User: The target is the (S)-ureidoglycine aminohydrolase cupin domain-containing protein from Actinomycetes.

Target sequence: MSELAAGQGVDASDVALQHTAVEDWQRVTGDPTTASAPLGSLGELEIGLWEMSGGTMRDVEADEFFVVLTGAGVIDFDDPGLPPLQIGPGSVVRLADGMHTTWTITDGPLRKLYLT

Starting nanobody, numbered sequentially: EVQLVESGGGLVQPGGSLRLSCAASGRSLSEYSMAWFRQAPGQEREFVAGITQLLGRTLYADSVRGRFTNSRDNSKNTLYLQMNSLRAEDTAVYYCAAGGPRGVLGLRSEKLYYYWGQGTLVTVSS

Backbone model:
Amino acid sequence: MSELAAGQGVDASDVALQHTAVEDWQRVTGDPTTASAPLGSLGELEIGLWEMSGGTMRDVEADEFFVVLTGAGVIDFDDPGLPPLQIGPGSVVRLADGMHTTWTITDGPLRKLYLT
Amino acid sequence: EVQLVESGGGLVQPGGSLRLSCAASGRSLSEYSMAWFRQAPGQEREFVAGITQLLGRTLYADSVRGRFTNSRDNSKNTLYLQMNSLRAEDTAVYYCAAGGPRGVLGLRSEKLYYYWGQGTLVTVSS
């Protein structure tokens, strides 16, 4: 895990990530695990990688954009005005601070690049 | 699960110093972003200081910048708040929180913290 300096690059799908179990309150079905690693920052934004294994977890989101690199699944939102969102490689998603979500990964692991 | 226990609060005169500790058990503090919040009587809880999980970037509320230092000792699984040059306005219950914000902008958002301590009272009075 290393931050990228100016002029360096990495294939984001090839970065090794170390998974840990989700928090007890996050577990819904299965035994999902997650992993995160920073790639660097740009101003006040952190750019990095996040990955979730197969299964279903709850989360509370920060202000974020992300793009899915590999894997597929569904994000359900506690807000009844927001329909479930199908995601897969190339999906770009905006999450707002404090959103309550449920992630179901059907083609795992799902890896995303995030800006937050 | 993580349990957080604050200690070190007490009565101190204006201009004095106090060091708060937040001892964690369960999982390592290195798995979370950490913050201190405080709540004075009749006031809403407010952000004091935070440190991000991955990059260790720090943020302080304007009212405490230059006087308070937030630090983490992973070998003791403990977060510290060194409070110097204390003022009457610093009187509050201080809470330690652990959660998931990755960037400094999220550190202020109390709803992103999953685990909270019981609080420790700091009274600044002559």

Advisor: All structures and effects on binding here are computational predictions, not measurements.

User: Is predicted binding preserved, improved or reduced following Y115R in the nanobody?

Advisor: Reduced. Tyr115 in CDR3 hydrogen-bonds to the target's Glu23 and rests against both Glu23 and Trp25, whereas arginine only grazes Trp25. The binder's Arg27 also loses its salt bridge to Glu23, and new contacts from CDR2 do not compensate. The ring seems to matter more here than a positive charge. The starting design remains the parent.

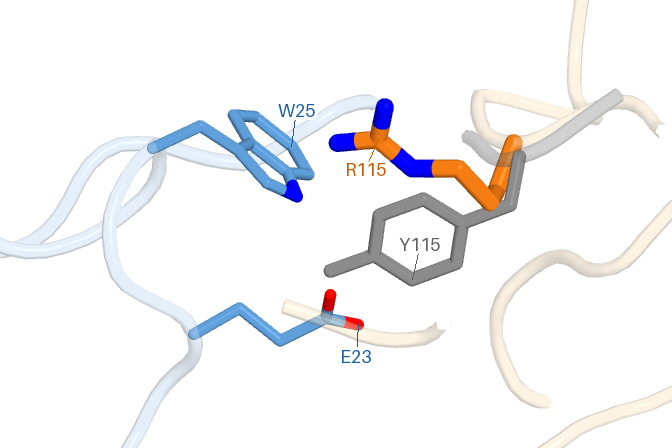
Y115R beside target Glu23 and Trp25, with the old side chain gray, the new one orange and target residues blue. The close-ups each come from a single predicted structure, whose polar contacts are dashed; the discussion ignores those that don't recur across predictions.

User: True or false: Y114K, next door, would boost predicted affinity.

Advisor: False; predicted affinity falls sharply. The binder's Tyr114 also lies against target Glu23 and Trp25, and with lysine the complex has no reliable placement. A flexible, charged chain is probably a poor substitute for a broad ring.

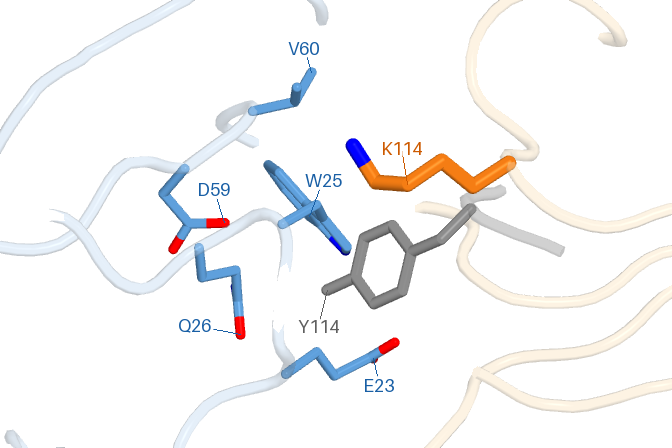
Y114K with target Glu23, Trp25, Gln26, Asp59 and Val60.

User: Would L105Y tighten or loosen the modelled grip?

Advisor: Neither, likely. Leu105 in CDR3 leans on target Glu44, and tyrosine does the same without finding a new partner. The parent keeps leucine.

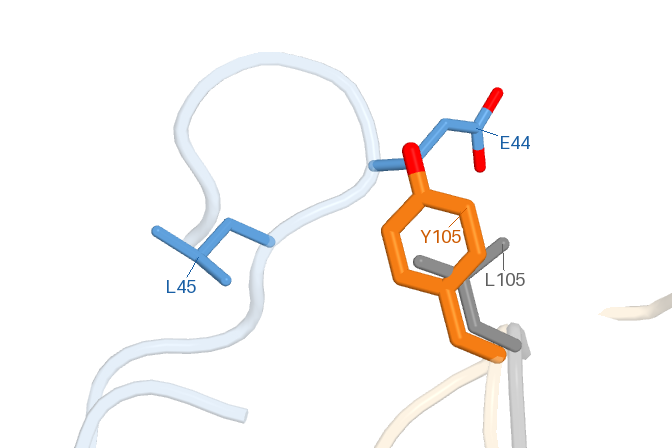
L105Y with target Glu44 and Leu45.

User: Would you expect R102P/Y114F to destabilise the complex?

Advisor: Yes, it is predicted to be much less stable, with no dependable binding geometry. The parent's Arg102, in CDR3, forms a salt bridge with target Glu64, hydrogen-bonds to Ser36 and lies against the target's own Tyr114. Proline removes the charge and constrains the backbone, while phenylalanine at binder position 114 keeps the ring but drops the hydroxyl. This round cannot divide the blame between them.

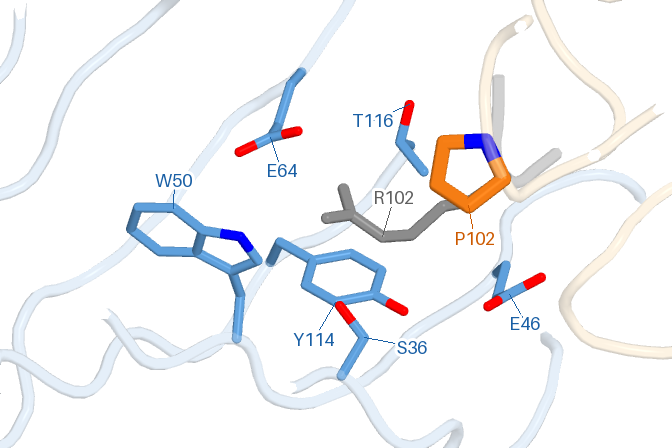
R102P laid onto the parent's pose, with target Ser36, Glu46, Trp50, Glu64, Tyr114 and Thr116.

User: Is Y114I likely to be harmful to binding?

Advisor: Yes, the predicted harm is large, and the nanobody's position becomes uncertain. Isoleucine is hydrophobic, but branched rather than flat. Hydrophobicity alone apparently cannot replace tyrosine's fit against target Glu23 and Trp25.

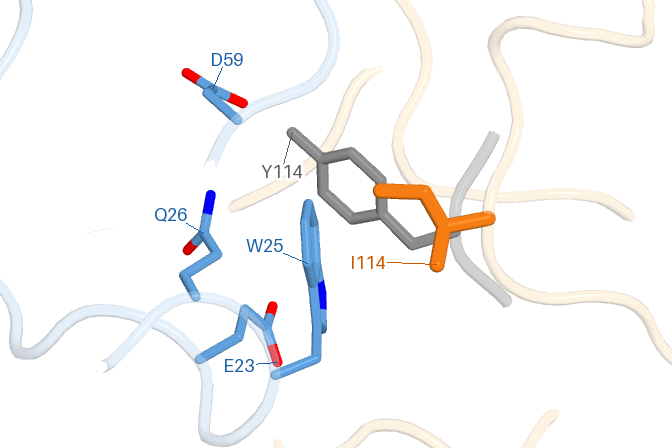
Y114I with target Glu23, Trp25, Gln26 and Asp59.

User: Does Q53L/Y113M preserve, improve or reduce predicted binding?

Advisor: It greatly reduces it, leaving no convincing docked arrangement. Neither Gln53 in CDR2 nor Tyr113 in CDR3 consistently touches the target, so the contacts do not explain this. One or both may support the shape of the loops.

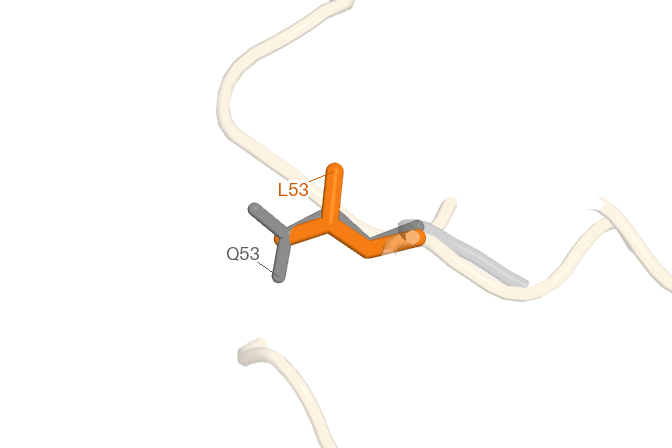
Q53L, with no target residue near enough to be drawn.

User: True or false: Y114N would raise predicted affinity.

Advisor: False; it is expected to drop steeply, again without a trustworthy pose. Asparagine can form hydrogen bonds but offers little surface to target Glu23 and Trp25. Charged, aliphatic and small polar replacements have now all fared badly, suggesting a need for a ring.

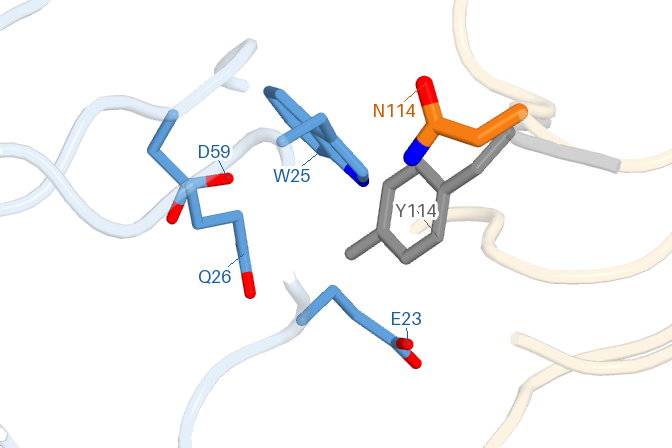
Y114N with target Glu23, Trp25, Gln26 and Asp59.

User: Would R102H tighten or loosen the grip?

Advisor: Loosen it, by prediction, and the binding geometry is left in doubt. Histidine is shorter than arginine and mostly uncharged at neutral pH, so it probably cannot sustain the salt bridge to target Glu64. The parent is still the starting design.

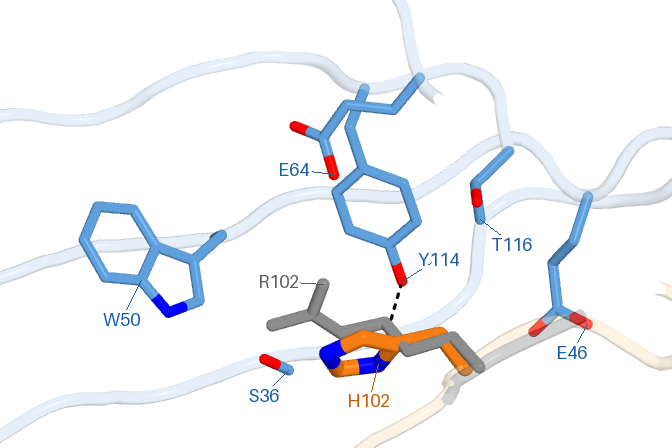
R102H with target Ser36, Glu46, Trp50, Glu64, Tyr114 and Thr116.

User: Would you expect L55N/Y114W to destabilise the complex?

Advisor: No, it is likely stabilised. Leu55 in CDR2 sits against target Glu3, Pro38 and Glu46, and asparagine now hydrogen-bonds to both glutamates, a plausible better match for an acidic patch. Trp114 keeps the packing on target Glu23 and Trp25 with a larger ring. Elsewhere, the binder's Leu112 picks up target Val60, while its Arg27 and Lys111 give up some contact. Neither mutation can be credited alone, and both enter the new parent.

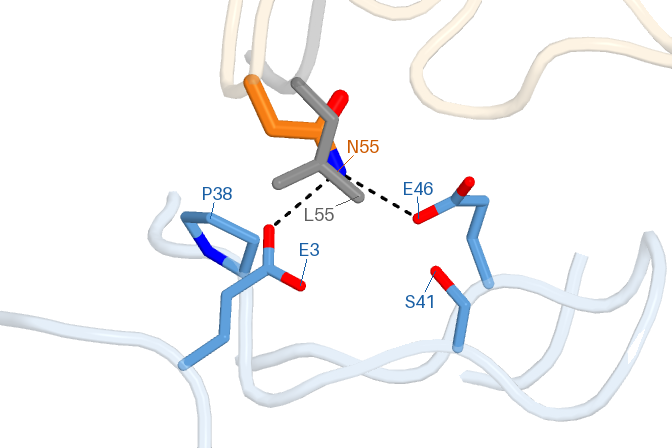
L55N with target Glu3, Pro38, Ser41 and Glu46.

User: Is R102T likely to harm binding in this parent?

Advisor: Yes, severely, according to the prediction, which yields no settled pose. Arg102 pairs with target Glu64 and lies on target Tyr114, despite the like charge of target Lys112 nearby. Threonine presumably lacks both the reach and the charge for that role.

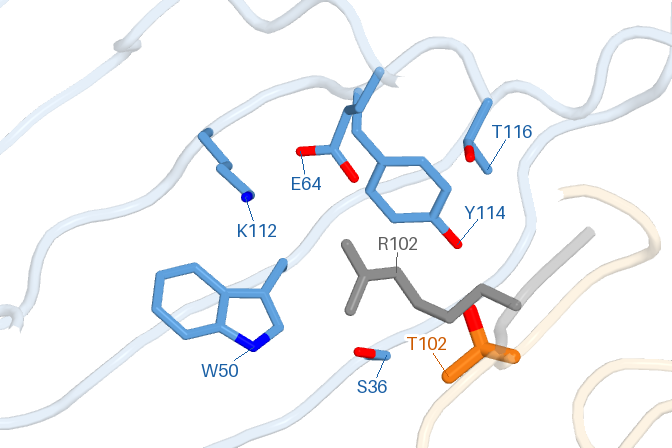
R102T laid onto the parent's pose, with target Ser36, Trp50, Glu64, Lys112, Tyr114 and Thr116.

User: Is predicted binding preserved, improved or reduced by K111E?

Advisor: Preserved. Lys111 in CDR3 forms a salt bridge with target Asp97 and touches Gly98. Glutamate keeps the Gly98 contact but puts like charges together. That this costs so little suggests the lysine's salt bridge contributes little. Lysine stays in the parent.

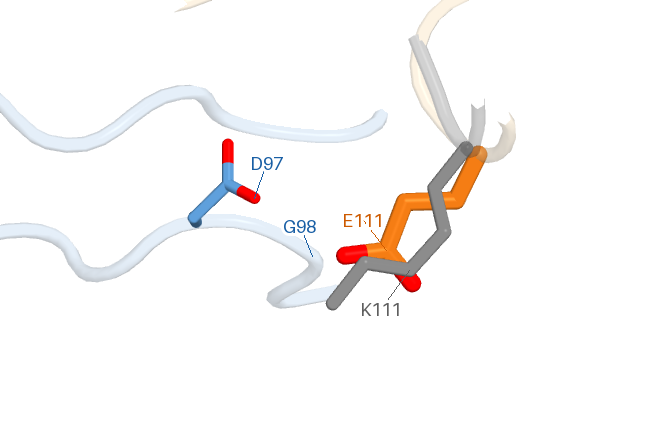
K111E with target Asp97 and Gly98.

User: True or false: L105R would boost predicted affinity.

Advisor: True, predicted affinity goes up. Arginine keeps leucine's contact with target Glu44, reaches Thr116 and adds a salt bridge to Asp63. The backbone of the binder's Val104 also gains a hydrogen bond to target Glu46. Since tyrosine made no difference here, charge and reach are a likelier cause than bulk. Arg105 joins the parent.

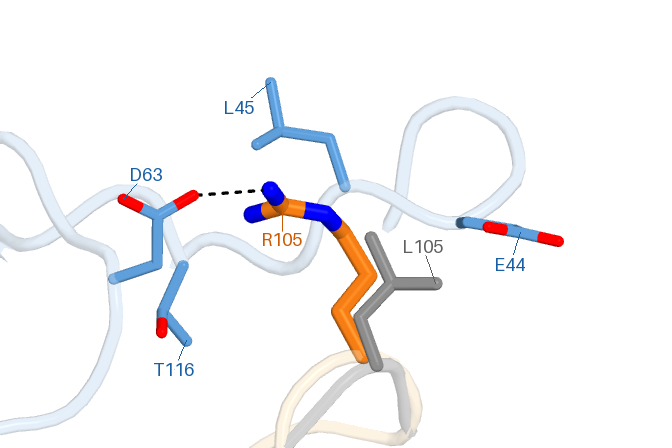
L105R with target Glu44, Leu45, Asp63 and Thr116.

User: Would L54F tighten or loosen the modelled grip?

Advisor: Probably neither. Leucine and phenylalanine at this CDR2 position both rest on target Ser36 and Pro38, though the variant loses the bond from binder Val104 to target Glu46. The extra bulk seems to buy nothing, and Leu54 stays.

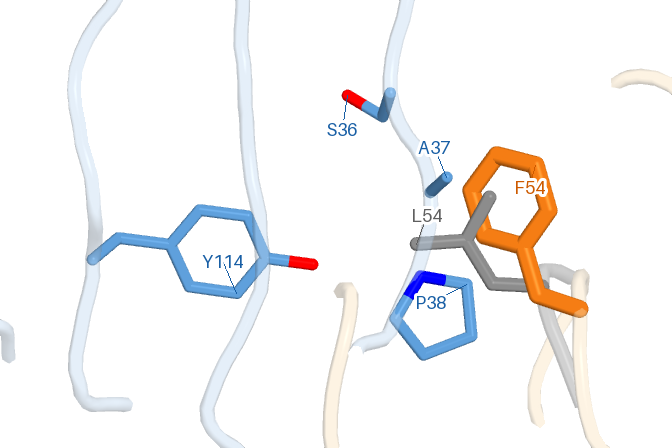
L54F with target Ser36, Ala37, Pro38 and Tyr114.

User: Would you expect K111R to destabilise the complex?

Advisor: No, the prediction is a more stable complex. Lysine and arginine both form a salt bridge with target Asp97, so the contacts do not account for the gain. Arginine's guanidinium group may fit better, but glutamate's neutral result argues against a simple charge explanation. Arg111 is carried forward.

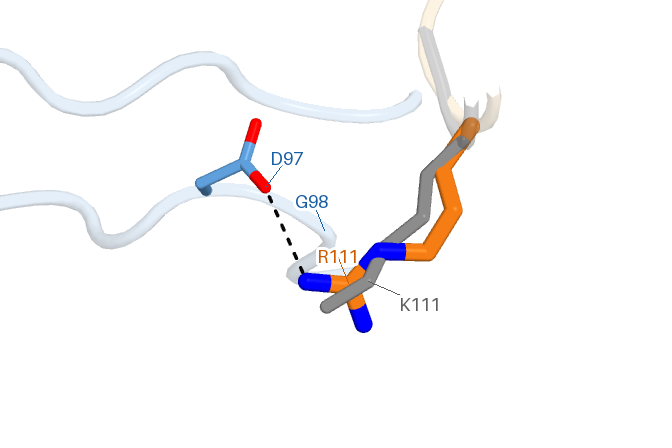
K111R with target Asp97 and Gly98.

User: Is R102H likely to be harmful in this updated parent?

Advisor: Yes, likely harmful, although this time the complex has a defined pose. Histidine hydrogen-bonds to target Ser36 and still touches target Tyr114, but loses arginine's salt bridge to Glu64 and its packing on Trp50. Escaping the like charge of target Lys112 apparently does not repay those losses.

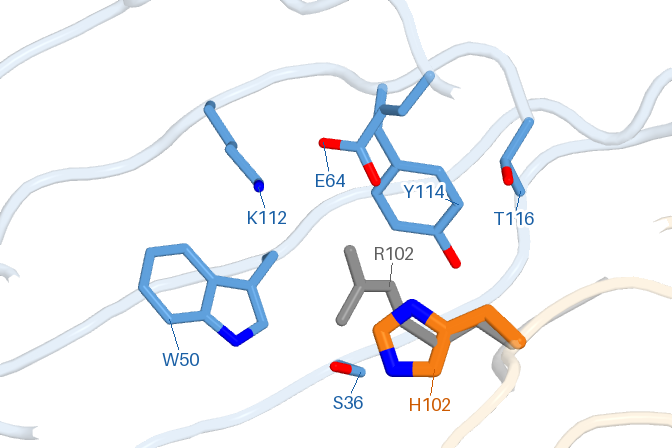
R102H with target Ser36, Trp50, Glu64, Lys112, Tyr114 and Thr116.

User: Is predicted binding preserved, improved or reduced following Q53R?

Advisor: Preserved. Gln53 has no lasting contact with the target, and arginine only brushes Ser36, while the binder's Arg111 regains contact with target Gly98. The added charge finds no acidic partner, and the mutation is not kept.

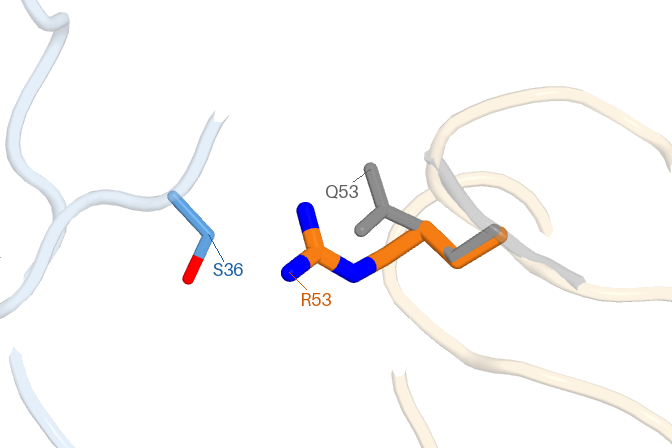
Q53R with target Ser36.

User: Which design is best overall, and what does this target want from a binder?

Advisor: The best carries L55N/L105R/K111R/Y114W. It is predicted to bind far better than the starting nanobody, with a confidently modelled interface.

Final sequence: EVQLVESGGGLVQPGGSLRLSCAASGRSLSEYSMAWFRQAPGQEREFVAGITQLNGRTLYADSVRGRFTNSRDNSKNTLYLQMNSLRAEDTAVYYCAAGGPRGVRGLRSERLYWYWGQGTLVTVSS

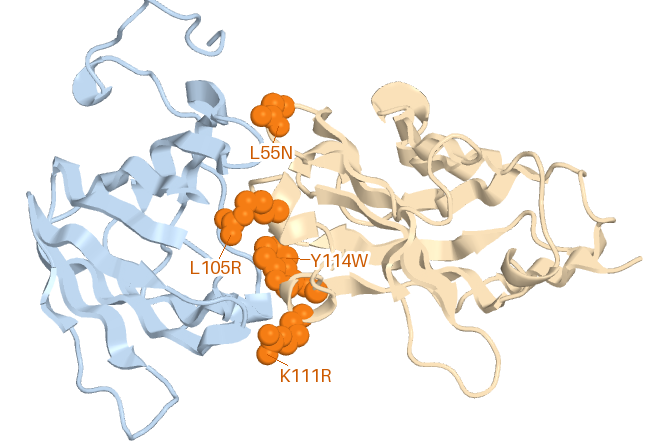
The final complex, with the target pale blue, the binder pale orange and side chains that differ from the start as orange spheres.

The predictions favor a CDR3 that combines aromatic packing with well-placed arginines. Binder position 114 wants a large ring, tyrosine or tryptophan, against target Glu23 and Trp25. The binder's Tyr115 hydrogen-bonds to that same glutamate, supported by Arg27 and Tyr32 in CDR1. Arginine is favored at 102, reaching target Glu64, Trp50 and Tyr114; at 105, reaching Asp63; and at 111, beside Asp97, though that position tolerates even a charge reversal.

In CDR2, leucine suffices at 54, against target Ser36 and Pro38. Asparagine at 55 appears to suit target Glu3 and Glu46, though its benefit is seen only together with Trp114.

The predictions disfavor shortening Arg102, putting non-aromatic residues at 114, trading Tyr115 for arginine, and making Q53L/Y113M together. Although this face of the target is acidic, positive charge is no general remedy: the favored arginines reach a carboxylate without displacing a ring that the interface relies on.